Nanobody designs against adenosylcobinamide kinase

The target is adenosylcobinamide kinase from Eubacteriales, possibly a single domain of the protein.

Target sequence: MIFITGGQAQGKTEFAYSFFQDKDIAAADGRCSGYGEALEAELILHLECYVLRLMQEGTDPAVFAGELIEKNGGAVVVADEIGCGIVPADAFAREYREKDGRVCQKIAAFSDEVYRVVCGLGSRIK

Its site combines hydrophobic residues (Ile2, Phe19, Phe20, Ile25, Phe110) with acidic ones (Asp24, Glu40, Glu42, Glu70, Asp112, Glu113) and the loop residues Lys23, Gly73 and Gly74. The binder is a 113-residue nanobody.

Starting design: DVQLQASGGGSVQAGGSLRLSCVASQNVSTFSSVGWYRQVPGSQRERVALILGKHILYAGSVEGRFTISRDNAKNSIYLQMNNLKPEDSAVYYCRANKRGPYWGQGTQVTVSS

Co-folded model of the target and the binder:
């Protein structure tokens, strides 16, 4: 598994596609794609949105992270950083920040390579 | 429709070597990724080795002992397994991705002490 993180609009998606010779691949987008699609996709975008959707449905996001590791351990996974800056006042937003952080830690710990993308530049941090 | 046929399994003593082969029904250069997985009865499949573009990834338990390769001329994917251990005993599956996953039939590897 390859894990790619960084702030919004830093070029993470383009960097993720650079791992593939042909961009005609199965991509699952956490903003709109099903959870089952993520278990079979070559590229998983917006992992933080999968976490959000699972929380809104009352499901533990750590279970989904475990399934990704076990069933799709060869995927390229992209997540926006959401834990930076001012601590949210809303209790749900604080819980989301915490649960997303735990999911990202689990994915990063399993991953063979981890990258942080800043201004279109990917830097390997694992 | 992609078809994968794995072969080269067998029985070997610990410290021995085996070479697994997987023949694809399509040109292996058209796959987004190719890899080998293994499964012990009662457990889930685990990724052993993966070729993803220019990147080659190994499970920590096999790194330095196993080598994945492909031969585009023969439409084949290989797993060279050296210094085999009893814990490497499993059914080995080749997998290819081309807008979703395709699996080969398993080949049994048995390593005796």
């Amino acid at each position: 598994m390859i894990f790619i993180t960084g702030g919004q609009a830093q070029g993470k998606t383009e960097f993720a596609y650079s791992f593939f010779q042909d961009k005609d691949i199965a991509a699952a987008d956490g903003r709109c794609s099903g959870y089952g699609e993520a278990l079979e996709a070559e590229l998983i975008l917006h992992l933080e949105c999968y976490v959000l959707r699972l929380m809104q449905e009352g499901t533990d996001p750590a279970v989904f992270a475990g399934e990704l590791i076990e069933k799709n351990g060869g995927a390229v996974v992209v997540a926006d950083e959401i834990g930076c800056g001012i601590v949210p006042a809303d209790a749900f937003a604080r819980e989301y920040r915490e649960k997303d952080g735990r999911v990202c830690q689990k994915i990063a710990a399993f991953s063979d390579e981890v990258y942080r993308v800043v201004c279109g530049l990917g830097s390997r941090i694992k | 429709d992609v078809q994968l046929q794995a072969s080269g399994g067998g029985s070997v003593q610990a410290g021995g070597s085996l070479r697994l082969s997987c023949v694809a029904s399509q040109n292996v250069s058209t796959f987004s990724s190719v890899g080998w997985y293994r499964q012990v009865p009662g457990s889930q499949r685990e990724r052993v080795a993966l070729i993803l573009g220019k990147h080659i990834l190994y499970a920590g338990s096999v790194e330095g002992r196993f080598t994945i390769s492909r031969d585009n001329a023969k439409n084949s994917i290989y797993l060279q397994m050296n210094n085999l251990k009893p814990e490497d005993s499993a059914v080995y599956y080749c997998r290819a991705n081309k807008r979703g996953p395709y699996w080969g039939q398993g080949t049994q590897v048995t390593v005796s002490s």

Numbering runs sequentially along each chain and follows no antibody scheme. All structures and binding effects here are computed predictions, not measurements. Each mutant is built on the current lead, initially the starting design, and compared with it. Edited residues always belong to the binder.

Mutant 1. The edit p.Arg99Leu replaces a CDR3 arginine that lies against target Asp24 and Ile25, forming a salt bridge with the first and a hydrogen bond to the backbone of the second. Predicted binding is far weaker. The mutant cannot be placed reliably on the target, plausibly because leucine supplies neither polar interaction.

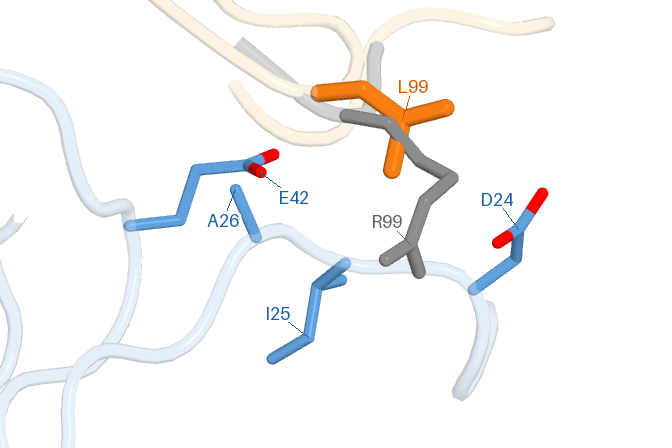
The edit p.Arg99Leu beside target Asp24, Ile25 and Glu42, with the old side chain gray, the new one orange and target residues blue. Throughout, dashed lines are the polar contacts of just the one model drawn; some don't hold up in repeat predictions, and the text doesn't count them.

Mutant 2. In CDR2, p.Tyr58Asp changes a residue that only grazes target Asp112. Predicted affinity increases greatly, and this becomes the current lead. Asp58 is just as peripheral, but binder Ser32 now rests against target Phe20 and Glu42, and binder Arg47 hydrogen-bonds to the target's Gly73 backbone, while binder Leu57 leaves target Glu113. The benefit may be indirect, through a small shift in seating.

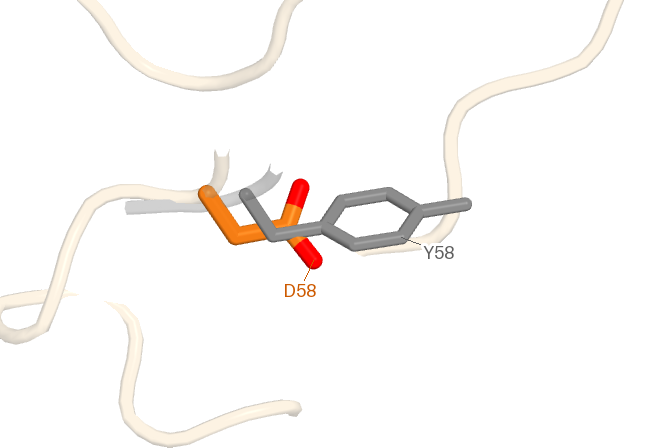
The edit p.Tyr58Asp, with no target residue near enough to be drawn.

Mutant 3. Next door, p.Leu57Ala shortens a side chain that sits against target Ile2 and Asp112. The mutant is expected to be a much weaker binder. Its position on the target is uncertain, and a methyl group is probably too short to cover Ile2.

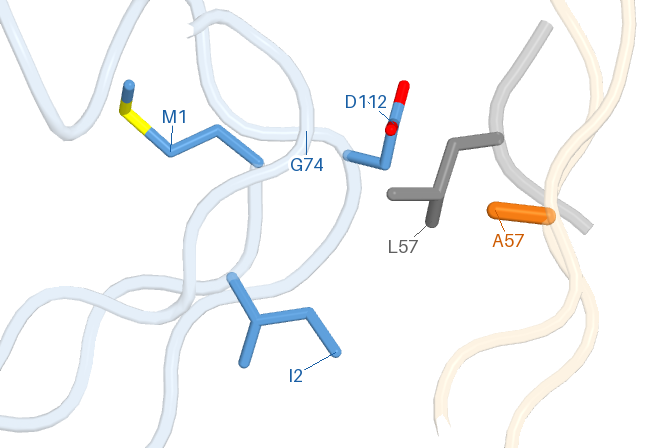
The edit p.Leu57Ala near target Met1, Ile2, Gly74 and Asp112.

Mutant 4. With p.Leu57Lys, the same leucine on target Ile2 and Asp112 becomes long and positively charged. This mutant is predicted to bind far more weakly, and no dependable complex emerges. Together with the alanine result, this suggests that the position needs hydrophobic bulk despite the nearby acids.

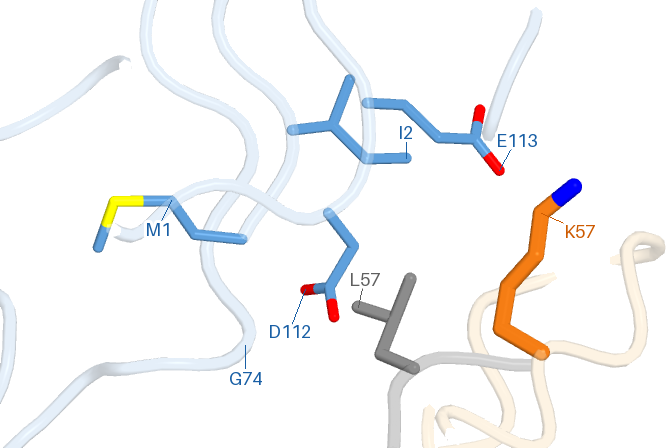
The edit p.Leu57Lys, overlaid on the lead's pose near target Ile2, Asp112 and Glu113.

Mutant 5. The edits p.Leu52Trp and p.Lys98Arg alter a CDR2 leucine nestled against target Ile2 and Phe20 and a CDR3 lysine that skims target Glu42. The pair makes a much poorer predicted binder, with no settled binding mode. Tryptophan may overfill the hydrophobic patch, though this mutant cannot separate the edits.

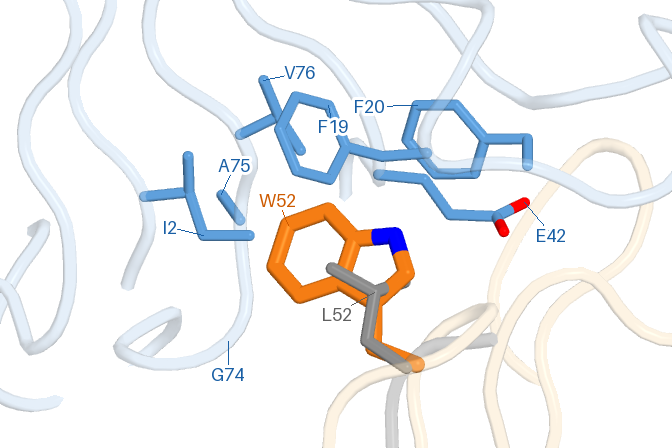
The edit p.Leu52Trp among target Ile2, Phe19, Phe20 and Val76.

Mutant 6. Together, p.Asn97Arg and p.Arg99Gly move an arginine along CDR3. Asn97 touches target Glu42, while Arg99 holds target Asp24 and Ile25 and bonds to Glu42 through its backbone. Predicted affinity decreases sharply. The complex is poorly defined, so an arginine at 97 apparently cannot stand in for one at 99, although either edit could do harm.

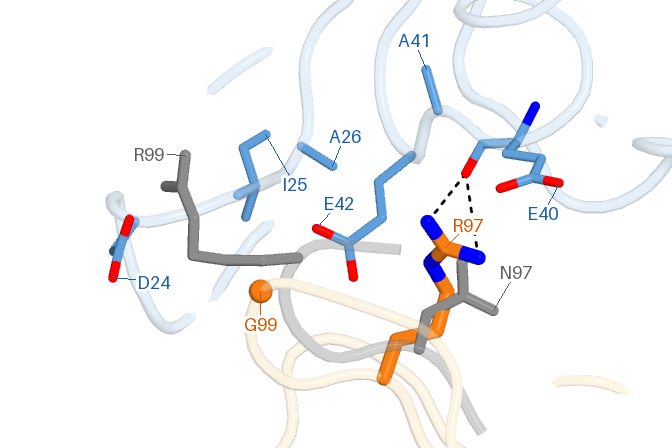
The edits p.Asn97Arg and p.Arg99Gly near target Asp24, Ile25, Glu40 and Glu42.

Mutant 7. In CDR2, p.Leu52Pro replaces the leucine on target Ile2 and Phe20, and p.Asp58Ser changes the aspartate at the edge of target Asp112. Predicted binding is much weaker, and no trustworthy arrangement is found. Proline could distort the backbone and reduce hydrophobic contact, but losing Asp58 may also matter.

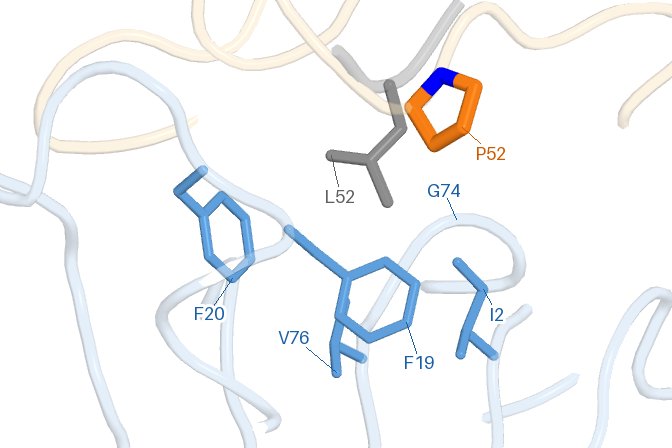
The edit p.Leu52Pro, overlaid on the lead's pose near target Ile2, Phe19 and Phe20.

Mutant 8. The CDR1 edit p.Ser32Ile enlarges a serine that touches target Phe20 and hydrogen-bonds to target Glu42. The result is a far poorer predicted binder. It has no reliable placement, perhaps because a branched side chain without a hydroxyl crowds this partly polar spot.

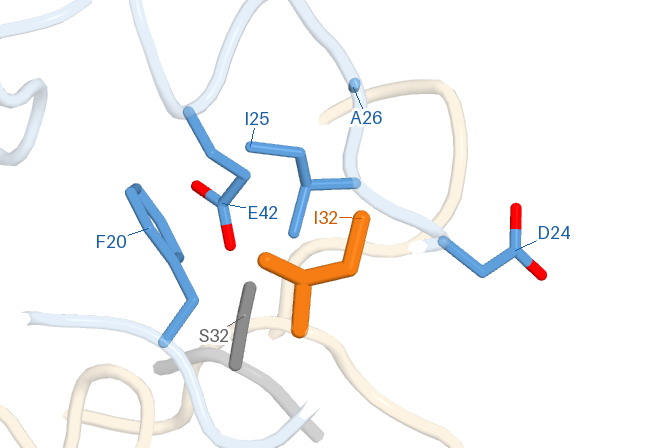
The edit p.Ser32Ile near target Phe20, Ile25 and Glu42.

Mutant 9. The edit p.Asn97Ala trims the CDR3 asparagine resting on target Glu42. The mutant is predicted to bind more tightly and becomes the current lead. Ala97 keeps the same contact, so the amide appears dispensable, but the contacts do not explain the gain.

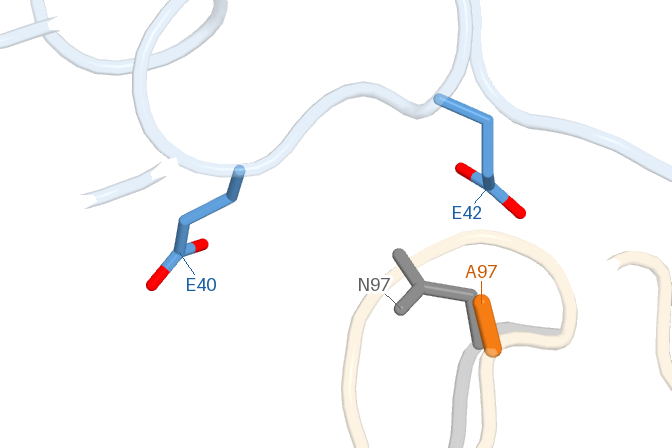
The edit p.Asn97Ala beside target Glu40 and Glu42.

Mutant 10. Here p.Ser29Gln changes a CDR1 residue whose backbone hydrogen-bonds to target Lys23, and p.Lys54Glu reverses a CDR2 charge that brushes target Gln21. Predicted binding is stronger, and both edits carry forward in the current lead. Each position keeps its contact. Elsewhere, the binder's Phe31 backbone bonds to target Lys23, binder Tyr37 bonds to the target's Gly73 backbone, and binder Arg47 meets target Phe110. The binder gives up the hydrogen bond from Ser32 to target Glu42 and the contact of Leu50 with target Gly74. A modest reseating may explain the gain, which cannot be assigned to either edit.

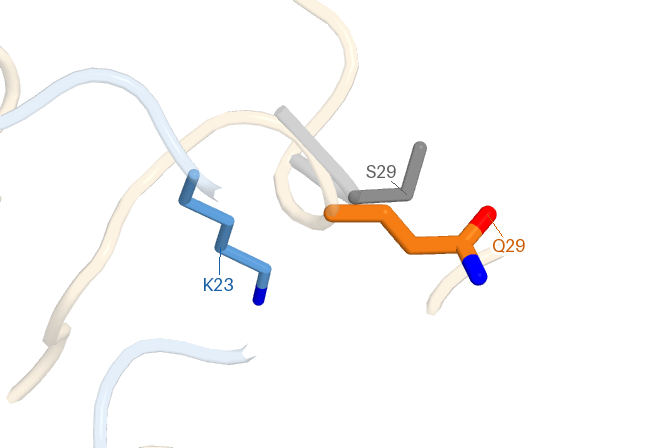
The edit p.Ser29Gln beside target Lys23.

Mutant 11. On its own, p.Arg99Gly removes the side chain that covers target Asp24 and Ile25 and pairs with the Asp24 charge. Predicted affinity decreases. Gly99 keeps the backbone bond to target Glu42 and adds one to the Asp24 backbone, but binder Tyr37 and Arg47 lose target Gly73 and Phe110, respectively. Backbone bonding seems only a partial substitute for the arginine.

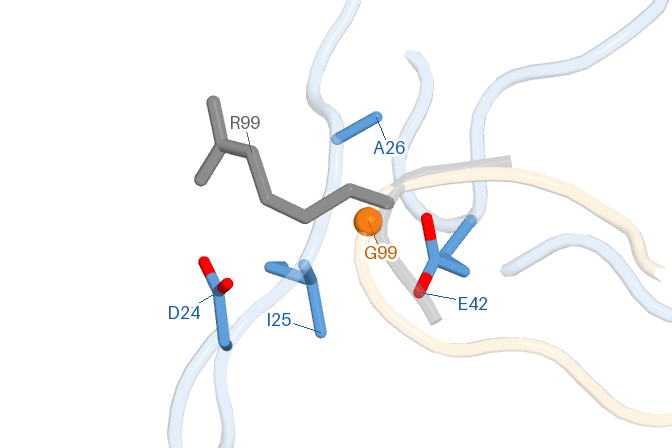
The edit p.Arg99Gly near target Asp24, Ile25 and Glu42.

Mutant 12. The edits p.Glu54Arg and p.Ala97Arg put positive charges where the binder grazes target Gln21 and rests on target Glu42. This mutant is expected to be a weaker binder. Arg54 finds no lasting partner, Arg97 adds a hydrogen bond to the target's Glu40 backbone, and binder Lys98 gains a salt bridge with target Asp22. However, the bonds from CDR1 to target Lys23 and from binder Tyr37 to target Gly73 disappear, which may outweigh these additions.

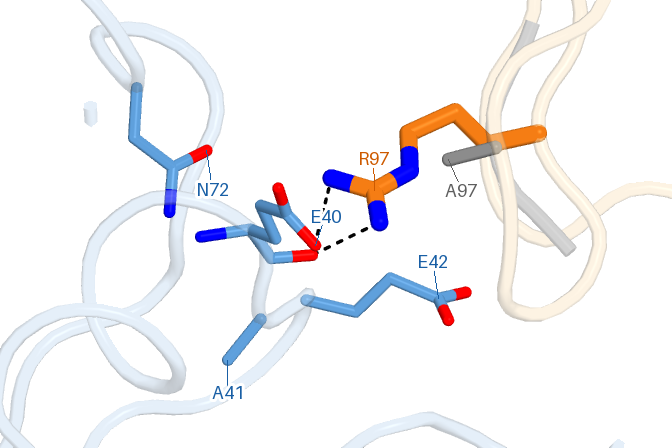
The edit p.Ala97Arg near target Glu40, Glu42 and Asn72.

Mutant 13. With p.Asp58Gln and p.Arg99Ile, two charges go: the aspartate, now backbone-bonded to target Asp112 and close to its like charge, and the arginine on target Asp24 and Ile25. The mutant is predicted to bind much more weakly. Gln58 retains its bond and Ile99 still touches Asp24 and Ile25, but the salt bridge is gone. That loss is a likely contributor, though the edits are not separated.

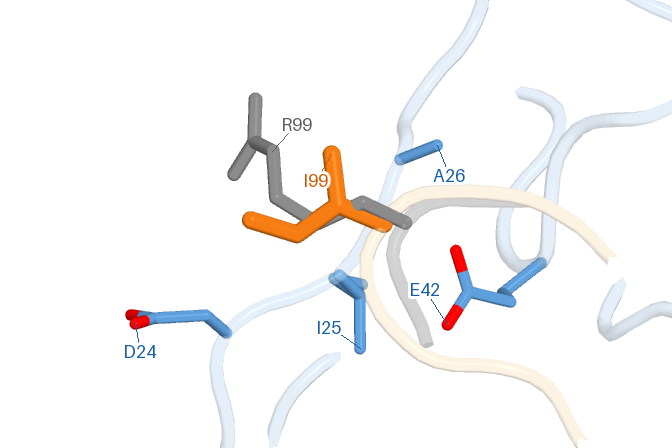
The edit p.Arg99Ile near target Asp24, Ile25 and Glu42.

Mutant 14. The lone edit p.Lys98Arg swaps a basic residue on the fringe of target Asp24 and Glu42. Predicted binding is essentially unchanged, and the current lead stays. Arg98 remains marginal, although binder Arg99 gains a backbone bond to Asp24. This tolerance points to the tryptophan as the likelier problem in mutant 5.

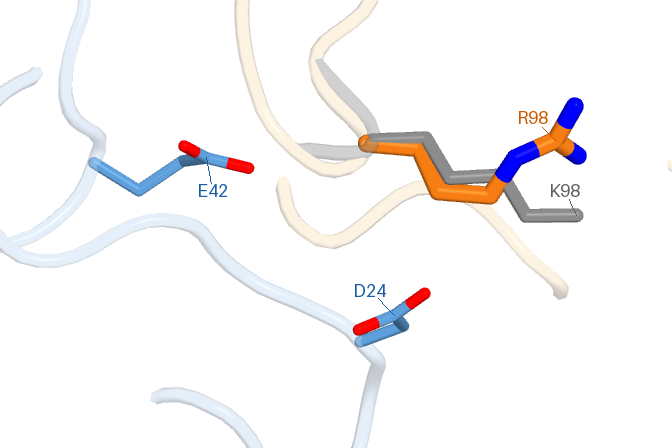
The edit p.Lys98Arg near target Asp24 and Glu42.

Mutant 15. The edit p.Phe31Tyr alters a residue backbone-bonded to target Lys23, and p.Arg99Phe replaces the arginine on target Asp24 and Ile25. Predicted affinity falls steeply. Phe99 spreads over target Asp24, Ile25 and Ala26 without a salt bridge, and binder Tyr31 and Gln29 both lose Lys23. Broader nonpolar contact apparently does not repay these polar losses, whichever edit drives them.

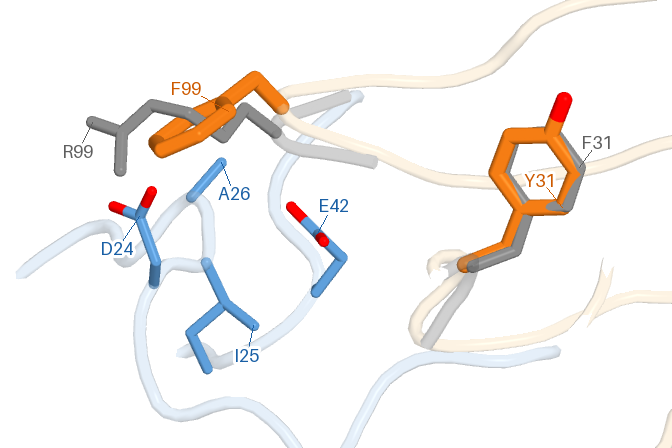
The edits p.Phe31Tyr and p.Arg99Phe, with target Asp24, Ile25, Ala26 and Glu42.

Mutant 16. Now p.Arg99Phe, at the target Asp24 and Ile25 contact, accompanies p.Glu54Thr, at the margin of target Gln21. This is a much poorer predicted binder, with an unresolved binding mode. The missing salt bridge fits the other results at position 99, although the threonine may contribute.

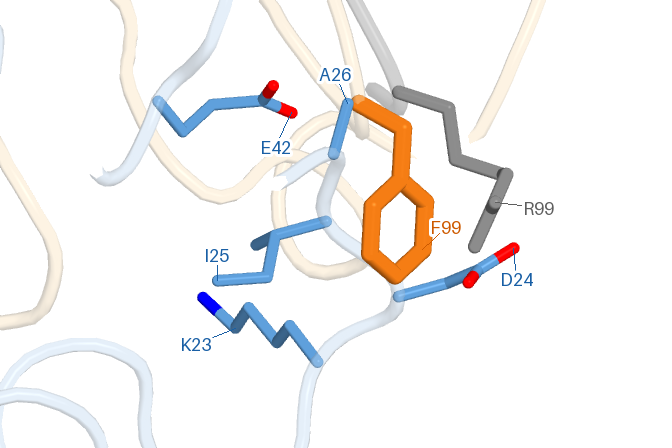
The edit p.Arg99Phe, overlaid on the lead's pose near target Asp24, Ile25 and Glu42.

Mutant 17. The edit p.Gly53Asp adds a side chain where CDR2 passes lightly by target Phe19 and Gln21. Predicted binding is far weaker, and the mutant cannot be docked with any certainty. The loop may need glycine's flexibility, or lack room for a charge beside Phe19.

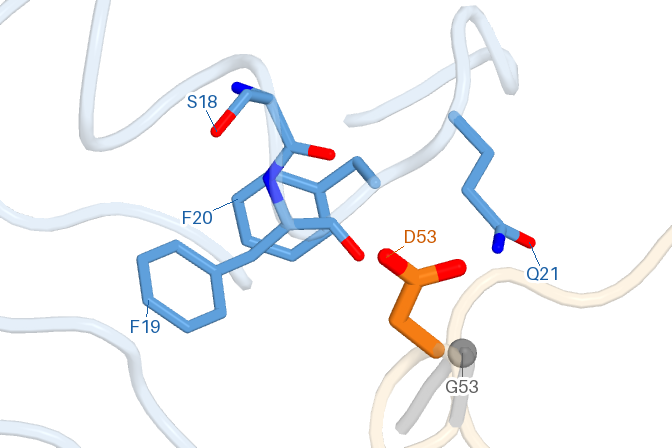
The edit p.Gly53Asp near target Phe19, Phe20 and Gln21.

The best design is mutant 10, carrying p.Ser29Gln, p.Lys54Glu, p.Tyr58Asp and p.Asn97Ala. Its interface is confidently modelled, and it is predicted to bind far more tightly than the starting design.

Final design: DVQLQASGGGSVQAGGSLRLSCVASQNVQTFSSVGWYRQVPGSQRERVALILGEHILDAGSVEGRFTISRDNAKNSIYLQMNNLKPEDSAVYYCRAAKRGPYWGQGTQVTVSS

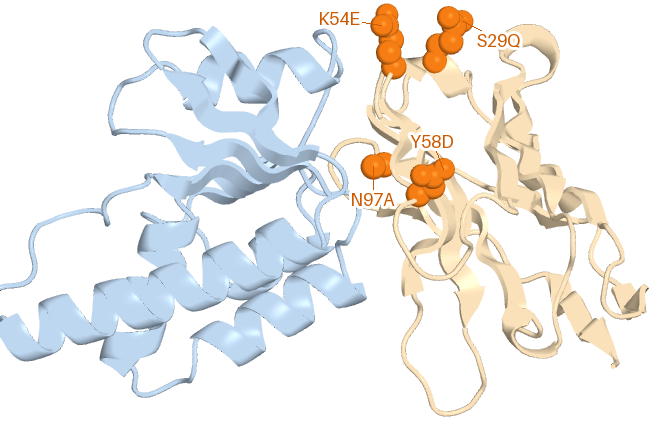
The whole final complex, target pale blue and binder pale orange, with side chains that differ from the start as orange spheres.

The predictions favor a binder that covers the target's hydrophobic patch and secures the polar residues around it. Binder Leu57 sits on target Ile2 and binder Leu52 on target Phe19 and Phe20, and both appear best kept as medium-sized aliphatic residues, although position 52 is only tested in pairs. Binder Arg99 supplies a long, positive side chain across target Asp24 and Ile25. Binder His55 bonds to target Glu113, binder Arg47 pairs with target Asp112, and the CDR1 backbone holds target Lys23, though His55 and Arg47 are never varied.

The predictions also favor small residues at binder positions 32, 53 and 97, and aspartate over tyrosine at 58, while 98 accepts lysine or arginine. Gln29 and Glu54 are supported only as a pair. They disfavor an uncharged residue at 99, alanine or lysine at 57, isoleucine at 32 and aspartate at 53. Despite the site's many acids, none of the mutants that introduce a new basic residue improves predicted binding.